# Side-chain changes in a minibinder against a DUF3109 family protein

Target, a DUF3109 family protein: MIQIDYTVISTDVLRKEFVCNLKACKGICCVEGDSGAPLEEEELPILDEIYEKVKPYMRAEGIQATEEQGKYVKDFEDDWVTPLVNNAECAYVIFENGGTRCAIEKAHSEGAIDYKKPISCHLYPIRVNKYKSFSAVNYHAWDICKDACVLGKELGVTVAEFAKEALIRKFGEAWYEQLMIAQKELQNNKLF

Starting binder: HPKPVRIIKPLAYIERVIEKQLNSVLKYVEENKKNKKKTDKEIDKLFAKYGKEIKELVLKIGDKDLDKEDLIKNWHDMLKYAKSYAKDVLKILN

Predicted starting complex, target first:
């Protein structure tokens, strides 16, 4: 692991190659089958504010699940997550063109809201957990996403490069510049 | 002022131990996919053993600036996620 400011980053974020053709929300659903997408506390009031503007993009099943359970719920570990439709898919998921998309992200792309999507969905396959003394930055896409790893290797794109926009959103540009310097230094010294 | 980048080599070693543990579980799951009930129980036992091994490795680190409690918690959380993934892989294998 490496340390930048108050973050401790897995070297897998810097050495693993990954480019996903699929929406990040689908990847989170595959990983967290018993709970929704993780939410930061700062995202909860945002979801309350934007819901009526996101609702026109949602499936009827997602609207029903959200209105029965809430726009966000606590999971079995007392963490805030998006609600699920019948303990299965995220309530905000929509199905388009043989794939999945986030209704929140669609509402954002059409100019209805300023919030793009849950930061956890944007960061996937990177997972960030906040602890007492540091935030841990980890990579959790194992062989389940072999096609994404193959494409990443073909393109020469690391997870940290794939997730650039999300990492800058989470930690800022100065932090990301230091991460890229660290990536280059580790590659040059073959410390992976 | 941003703090300088710090490379923590003992933690990089533990990351490699975890990678070996996880690859071993997925291989075990593939080799034992026909007995899903027994294999599911063995996954629980393996991750309990790995959690203990990782805790012991973190506690041996001599660096006093590291918050070992938070490091142990971070990797135990990763192992919980990994356990869930291994069980999901077991469910979908024929």
């Amino acid at each position: 692991m490496i340390q930048i400011d108050y973050t401790v980053i897995s070297t897998d974020v810097l050495r693993k190659e990954f480019v996903c053709n699929l929406k990040a929300c689908k990847g989170i659903c595959c990983v967290e089958g018993d709970s929704g997408a993780p939410l930061e506390e700062e995202e909860l009031p945002i979801l309350d504010e934007i819901y009526e503007k996101v609702k026109p993009y949602m499936r009827a099943e997602g609207i029903q699940a959200t209105e029965e359970q809430g726009k966000y719920v606590k999971d079995f570990e007392d963490d805030w997550v998006t609600p699920l439709v019948n303990n299965a898919e995220c309530a905000y998921v929509i199905f388009e063109n043989g794939g999945t998309r986030c209704a929140i992200e669609k509402a954002h792309s059409e100019g209805a809201i300023d919030y793009k999507k849950p930061i956890s969905c944007h960061l996937y396959p990177i997972r960030v957990n906040k602890y007492k003394s540091f935030s841990a930055v980890n990579y959790h896409a194992w062989d389940i996403c072999k096609d994404a790893c193959v494409l990443g290797k073909e393109l020469g794109v690391t997870v940290a490069e794939f997730a650039k926009e999300a990492l800058i959103r989470k930690f800022g540009e100065a932090w990301y510049e230091q991460l890229m310097i660290a990536q280059k230094e580790l590659q040059n010294n073959k410390l992976f | 002022h941003p703090k300088p980048v710090r490379i923590i080599k003992p933690l990089a070693y533990i990351e490699r131990v975890i990678e070996k543990q996880l690859n071993s579980v997925l291989k075990y799951v593939e080799e034992n996919k026909k007995n899903k009930k027994k294999t599911d129980k063995e996954i629980d036992k393996l991750f309990a053993k790995y959690g203990k091994e990782i805790k012991e490795l973190v506690l041996k680190i001599g660096d006093k600036d590291l918050d070992k409690e938070d490091l142990i918690k971070n990797w135990h959380d990763m192992l919980k996620y990994a356990k869930s993934y291994a069980k999901d892989v077991l469910k979908i294998l024929n």

All structures and binding outcomes here were predicted by computation, and none was measured.

1. The first step was V5A/R6I/L26V. In the binder's N-terminal loop, V5 lay against target I4, and R6 hydrogen-bonded to target Q3, partly backbone to backbone. L26, in helix 1, had no regular target contact. The prediction was strongly unfavorable, and the starting binder remained the working design. No reliable complex emerged, so damage to the loop's grip could not be distinguished from damage to the binder's own packing.

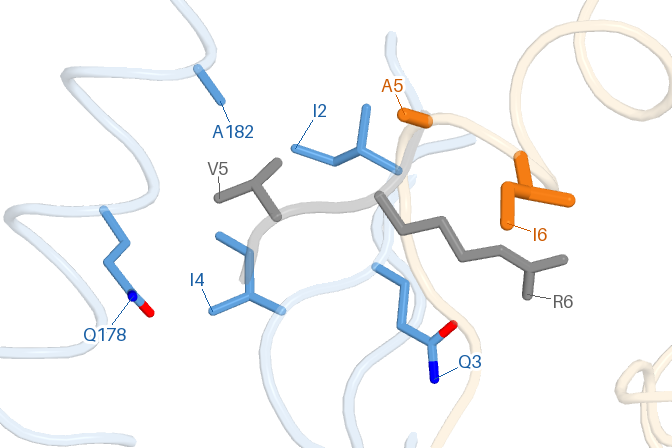
V5A and R6I are overlaid on the earlier pose near target I2, Q3 and I4, with old side chains gray, new ones orange and target residues blue. Throughout, dashed lines are the polar contacts of just the one model drawn; some don't hold up in repeat predictions, and the text doesn't count them.

2. Next came K3R/D70N/Y81F. Binder K3 made a backbone hydrogen bond with target D5. In helix 3, D70 hydrogen-bonded to target K132 and S133, and Y81 to the backbone of target H140. Predicted binding after these changes was sharply reduced. The binder could not be placed with confidence. Losing the tyrosine hydroxyl may have mattered, but the changes could not be separated.

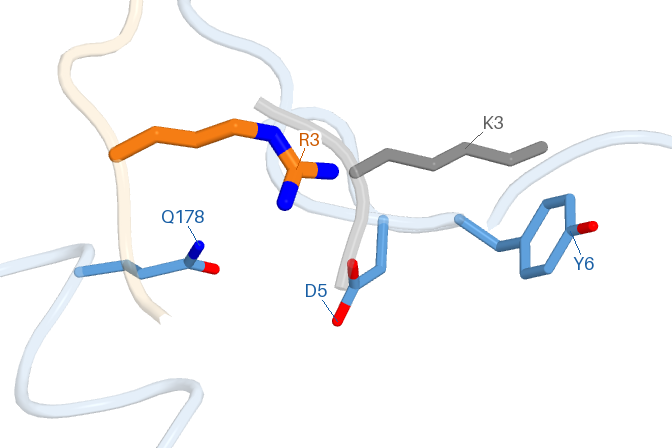
K3R is overlaid on the earlier pose beside target D5, Y6 and Q178.

3. A12I/Y81N/I92R replaced an alanine that grazed target M1, the tyrosine on target H140, and a helix 3 isoleucine with no consistent partner. Relative to the working design, the modelled interaction was much stronger, and all three changes were carried forward. I12 packed against target T11, N81 stayed against target H140, and R92 formed a salt bridge with target D143, despite the nearby positive charge of target K146. The added packing and charge pairing plausibly outweighed some lost contact with target W142 and I144, though no single change could be credited.

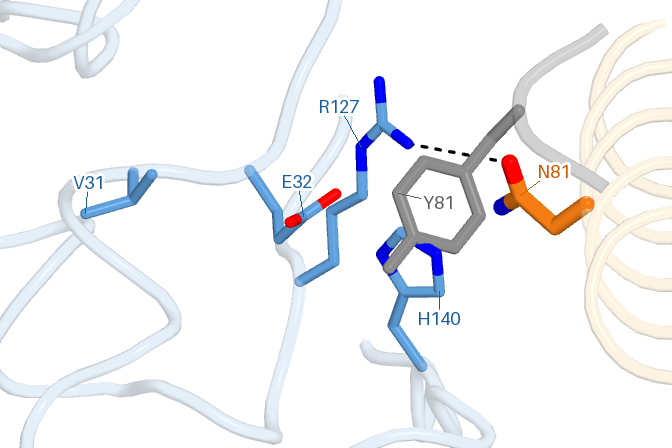
Y81N is shown with target V31, E32, R127 and H140.

4. W75F/D77N altered helix 3, where W75 rested on target M1 and D77 hydrogen-bonded to target Y131. The pair was computed to be favorable and joined the working design. F75 still covered target M1, while N77 bonded to target N129. The smaller ring may have fitted the methionine more comfortably, or the neutral amide may have suited this polar patch.

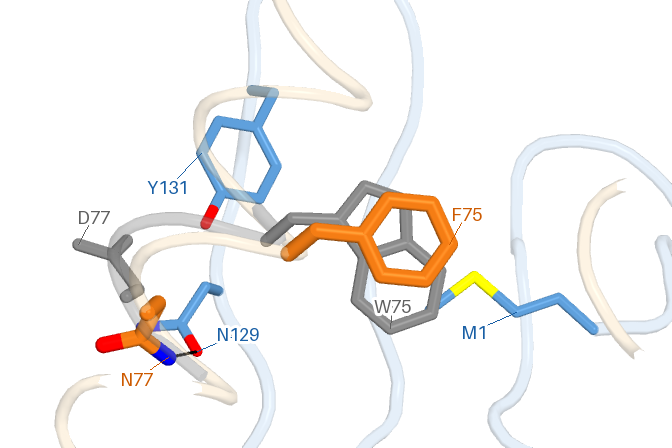
D77N and W75F appear with target M1, N129 and Y131.

5. I7V/R16M/L71V involved three separate patches. Binder I7 touched target L186, and L71 touched target F134. R16, in helix 1, hydrogen-bonded to target T11 and lay against target F192 and the like-charged R15. Binding afterward was predicted to be about unchanged, and the changes were not kept. V7 only brushed target M1 and I2, M16 grazed target L191, and V71 still reached target F134. The arginine's hydrogen bond therefore seemed dispensable.

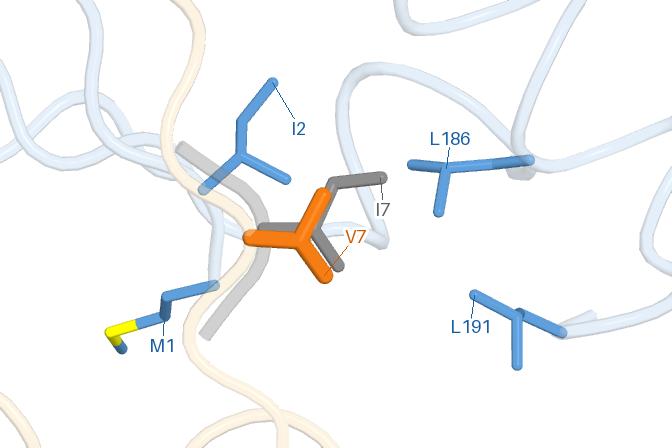
I7V is shown among target M1, I2, L186 and L191.

6. Before V5I/D70N, binder V5 sat among target I2, I4, Q178 and A182, while D70 hydrogen-bonded to the target loop at K132 and S133. The computed interaction was neither stronger nor weaker than in the working design, which stayed. I5 leaned toward the target helix at Q178, I181 and A182. N70 lost the hydrogen bonds but kept its packing with target Y131 and F134. Either those bonds contributed little or the isoleucine compensated. D70N alone now looked a less likely explanation for step 2, although the background differed.

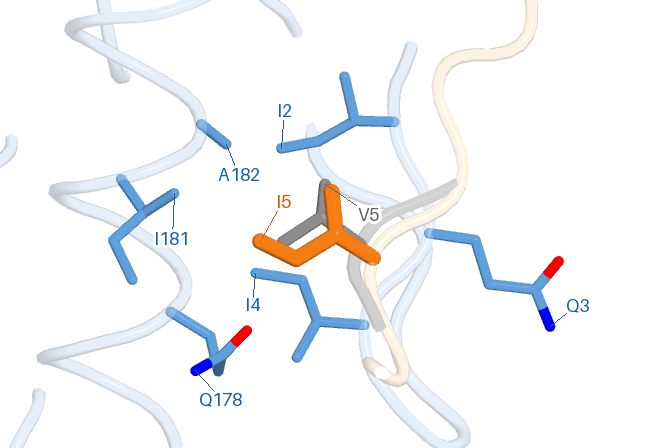
V5I is shown with target I2, I4, Q178, I181 and A182.

7. I7L/R16V/M78F revisited the isoleucine on target L186 and the arginine by target T11 and F192, and replaced a helix 3 methionine lying against target M1 and N138. The prediction was unfavorable. L7 shifted to target I2, V16 retained target F192, and F78 added target S10 to the methionine's partners. The contacts did not clearly explain the decline, though a rigid ring may have fitted less well than a flexible chain.

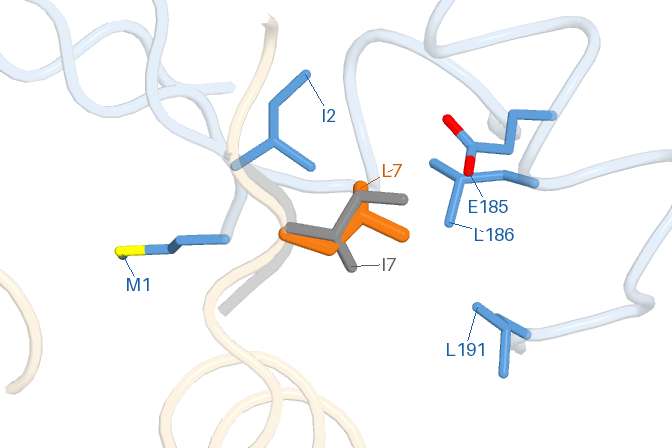
I7L appears with target I2, E185, L186 and L191.

8. R6K/N81Q/D88R changed the arginine bonded to target Q3, an asparagine by now hydrogen-bonded to target H140 and the A141 backbone, and an aspartate that skimmed target W142 and D143. Modelled binding after this step was reduced. K6 kept only the backbone pairing with target Q3, Q81 touched target H140 without hydrogen bonds, and R88 lay against target W142. Glutamine's extra methylene may have carried its amide out of position, though the other changes could also have contributed.

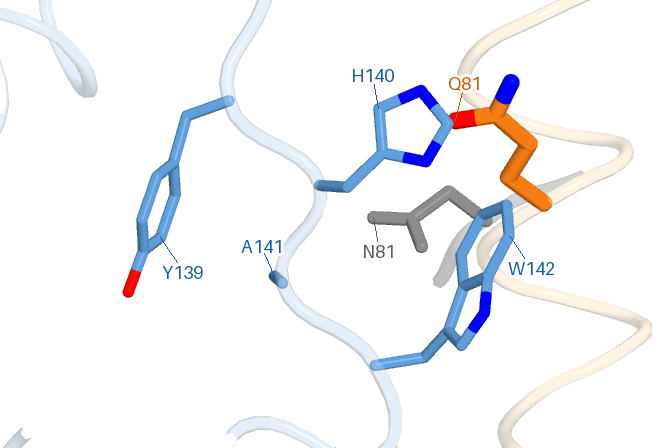
N81Q is shown beside target Y139, H140, A141 and W142.

9. F75Y/Y85D altered two helix 3 rings, one on target M1 and the other across target A141, W142 and D143. Compared with the working design, the expected interaction was far weaker. No trustworthy bound arrangement was found. Aspartate would remove a broad packing surface and put negative charge near target D143, a plausible cause, although the added hydroxyl at binder position 75 could also have hurt.

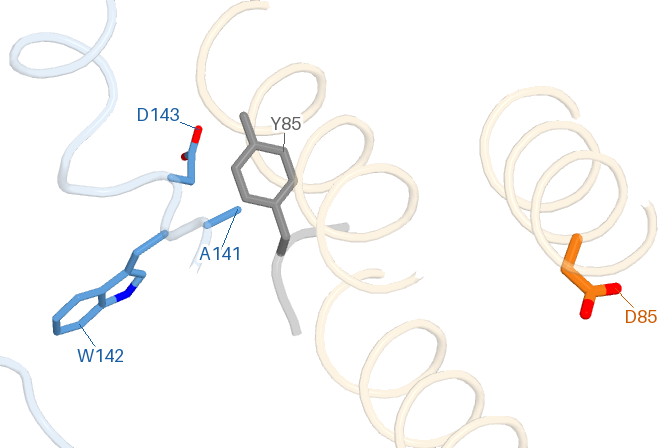
Y85D is overlaid on the earlier pose beside target A141, W142 and D143.

10. L11I/N81R replaced the helix 1 leucine on target M1 and the asparagine bonded to target H140 and A141. The computed effect was very unfavorable. I11 still met target M1, but R81 left the asparagine's site and only grazed target N129 and N138. Binder N77 also lost its bond to target N129. The long, charged arginine probably could not reproduce the short amide's geometry, though branching at position 11 may have added a cost.

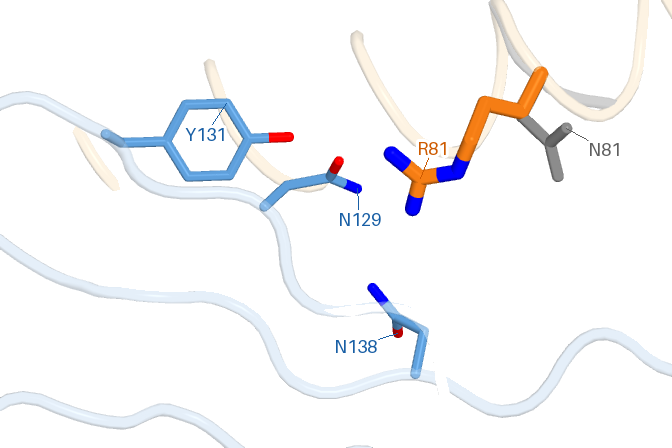
N81R is shown near target N129, Y131 and N138, with the old binder overlaid on the new pose.

11. R16K/G51E changed the arginine contacting target T11, R15 and F192, along with a helix 2 glycine that had no lasting target contact. Predicted binding afterward was essentially unchanged, and the working design stood. K16 kept only the packing with target F192, and E51 found no partner. As in step 5, the hydrogen bond from position 16 appeared to count for little.

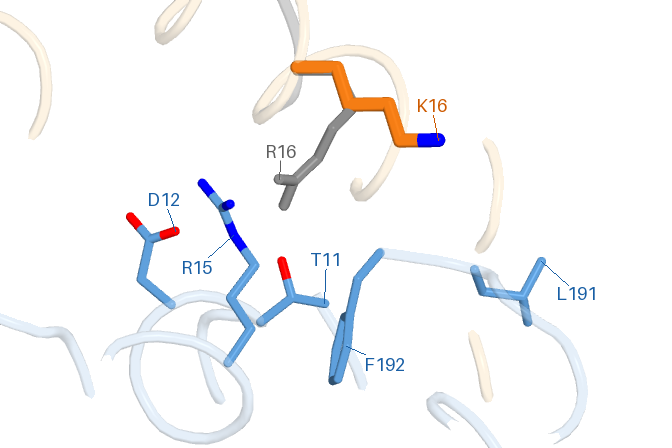
R16K is shown with target T11, R15 and F192.

12. R6W/R16S/N81Q replaced residues hydrogen-bonded to target Q3, T11 and H140, respectively. Relative to the working design, the modelled interaction was much weaker. W6 retained just the backbone pairing, S16 had no steady partner, and Q81 again packed without hydrogen bonds. N81Q had now appeared in two poorer variants. The steeper fall here might have reflected the bulky tryptophan, or serine's short reach and low helix propensity.

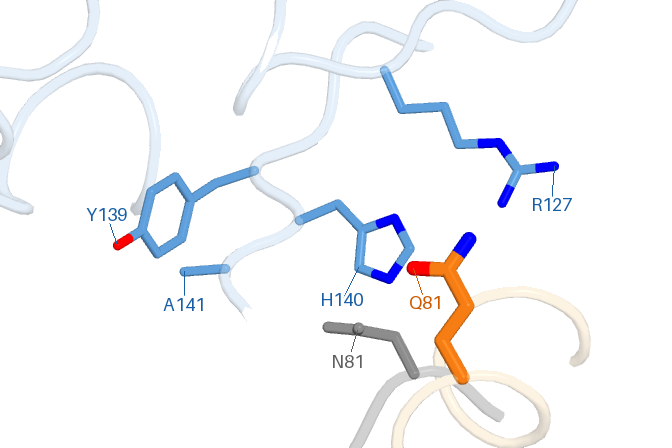
N81Q appears with target R127, Y139, H140 and A141.

13. T39S/M78E involved a helix 2 threonine without regular target contact and the methionine against target M1 and N138. The prediction showed no appreciable effect, and neither change was adopted. S39 stayed unengaged, E78 kept only target N138, and binder N77 lost its bond to target N129. Since position 78 accepted a charge, flexibility may have mattered more there than hydrophobicity, which would also fit step 7.

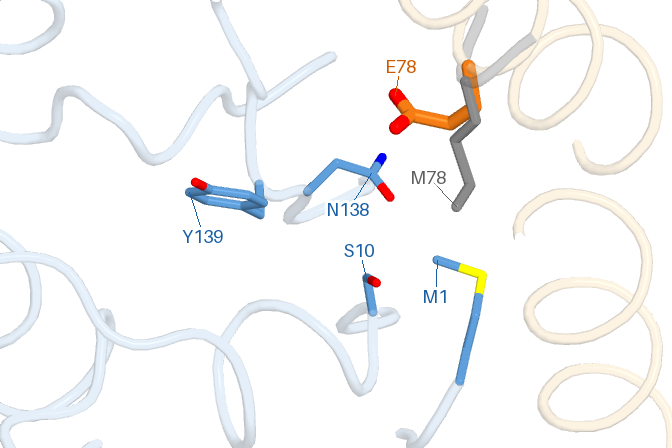
M78E is shown with target M1, S10, N138 and Y139.

14. I7K/I12K exchanged two binder isoleucines, the first against target L186 and the second against target M1 and T11. Binding after this pair was expected to be greatly reduced. There was no dependable complex to inspect, but placing charges against largely nonpolar partners would likely have carried a desolvation cost.

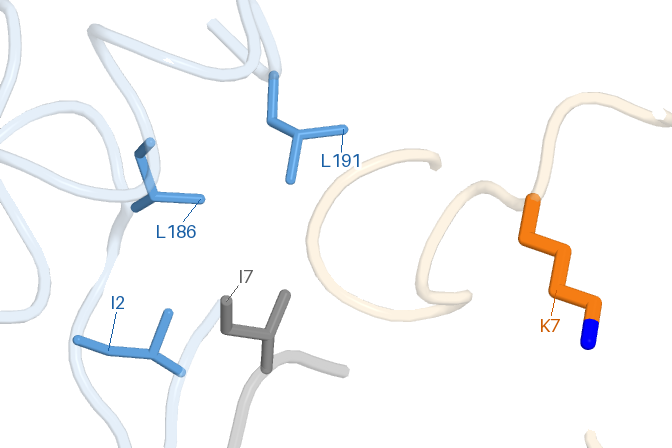
I7K is overlaid on the earlier pose near target I2, L186 and L191.

15. R16K/I61V/N77D changed the arginine by target T11 and F192, a loop isoleucine with no steady partner, and the asparagine bonded to target N129. The computed interaction was about as strong as in the working design, which was retained. K16 lay on target F192, V61 remained unengaged, and D77 kept the bond to target N129. Restoring aspartate without evident cost hinted that W75F mattered more in step 4, although the accompanying changes left this uncertain.

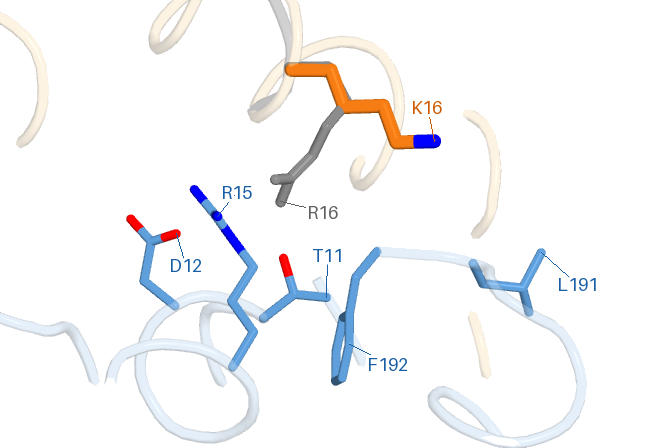
R16K appears beside target T11, D12, R15, L191 and F192.

16. E15V/D88N replaced a helix 1 glutamate hydrogen-bonded to the backbones of target M1 and T11 and to target S10 and T11 side chains, plus the aspartate at the edge of target W142 and D143. The prediction was strongly unfavorable, with no confident placement of the binder. Valine's side chain cannot hydrogen-bond, so loss of the glutamate's network was the likelier cause, though it was not tested alone.

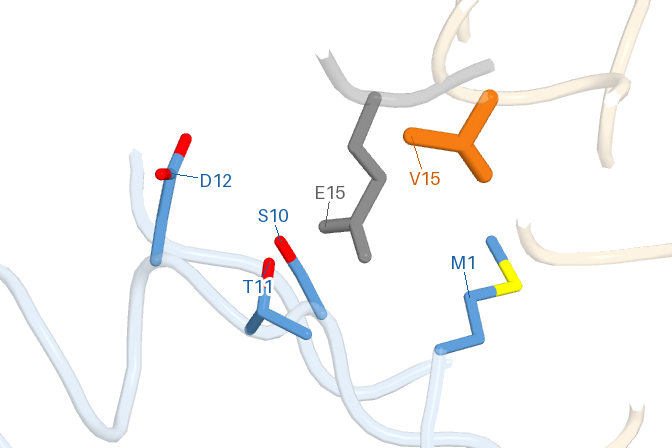
E15V is overlaid on the earlier pose with target M1, S10, T11 and D12.

The best design overall came from step 4. It carried A12I/W75F/D77N/Y81N/I92R, had a confidently modelled interface, and was predicted to bind far better than the start.

Final binder: HPKPVRIIKPLIYIERVIEKQLNSVLKYVEENKKNKKKTDKEIDKLFAKYGKEIKELVLKIGDKDLDKEDLIKNFHNMLKNAKSYAKDVLKRLN

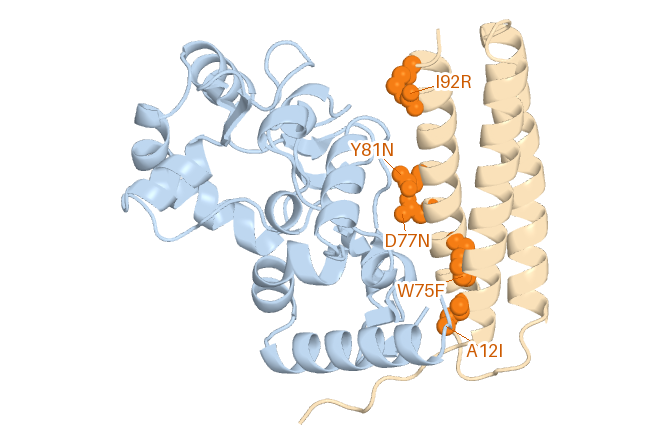
The whole final complex is shown with the target pale blue, the binder pale orange and side chains that differ from the start as orange spheres.

The predictions favored a binder that surrounded the target's N-terminus, with backbone pairing from binder R6 and I8, nonpolar side chains at 11, 12 and 75 against target M1, and glutamate at 15 bonding to target M1, S10 and T11. Aliphatic residues suited binder positions 5 and 7. Binder E19, paired with target R15 and K16, and binder N74, bonded to target N138, also belonged to the interface but were never varied. Along the target's H140 to D143 loop, the predictions favored a short amide at binder position 81, an aromatic ring at 85 and arginine at 92.

Binder positions 16, 70, 71, 77 and 78 tolerated some substitution. The predictions argued against lysines at 7 and 12, longer side chains in place of N81, an acid at 85 and loss of E15. Because every step combined changes, each of these preferences remained an inference.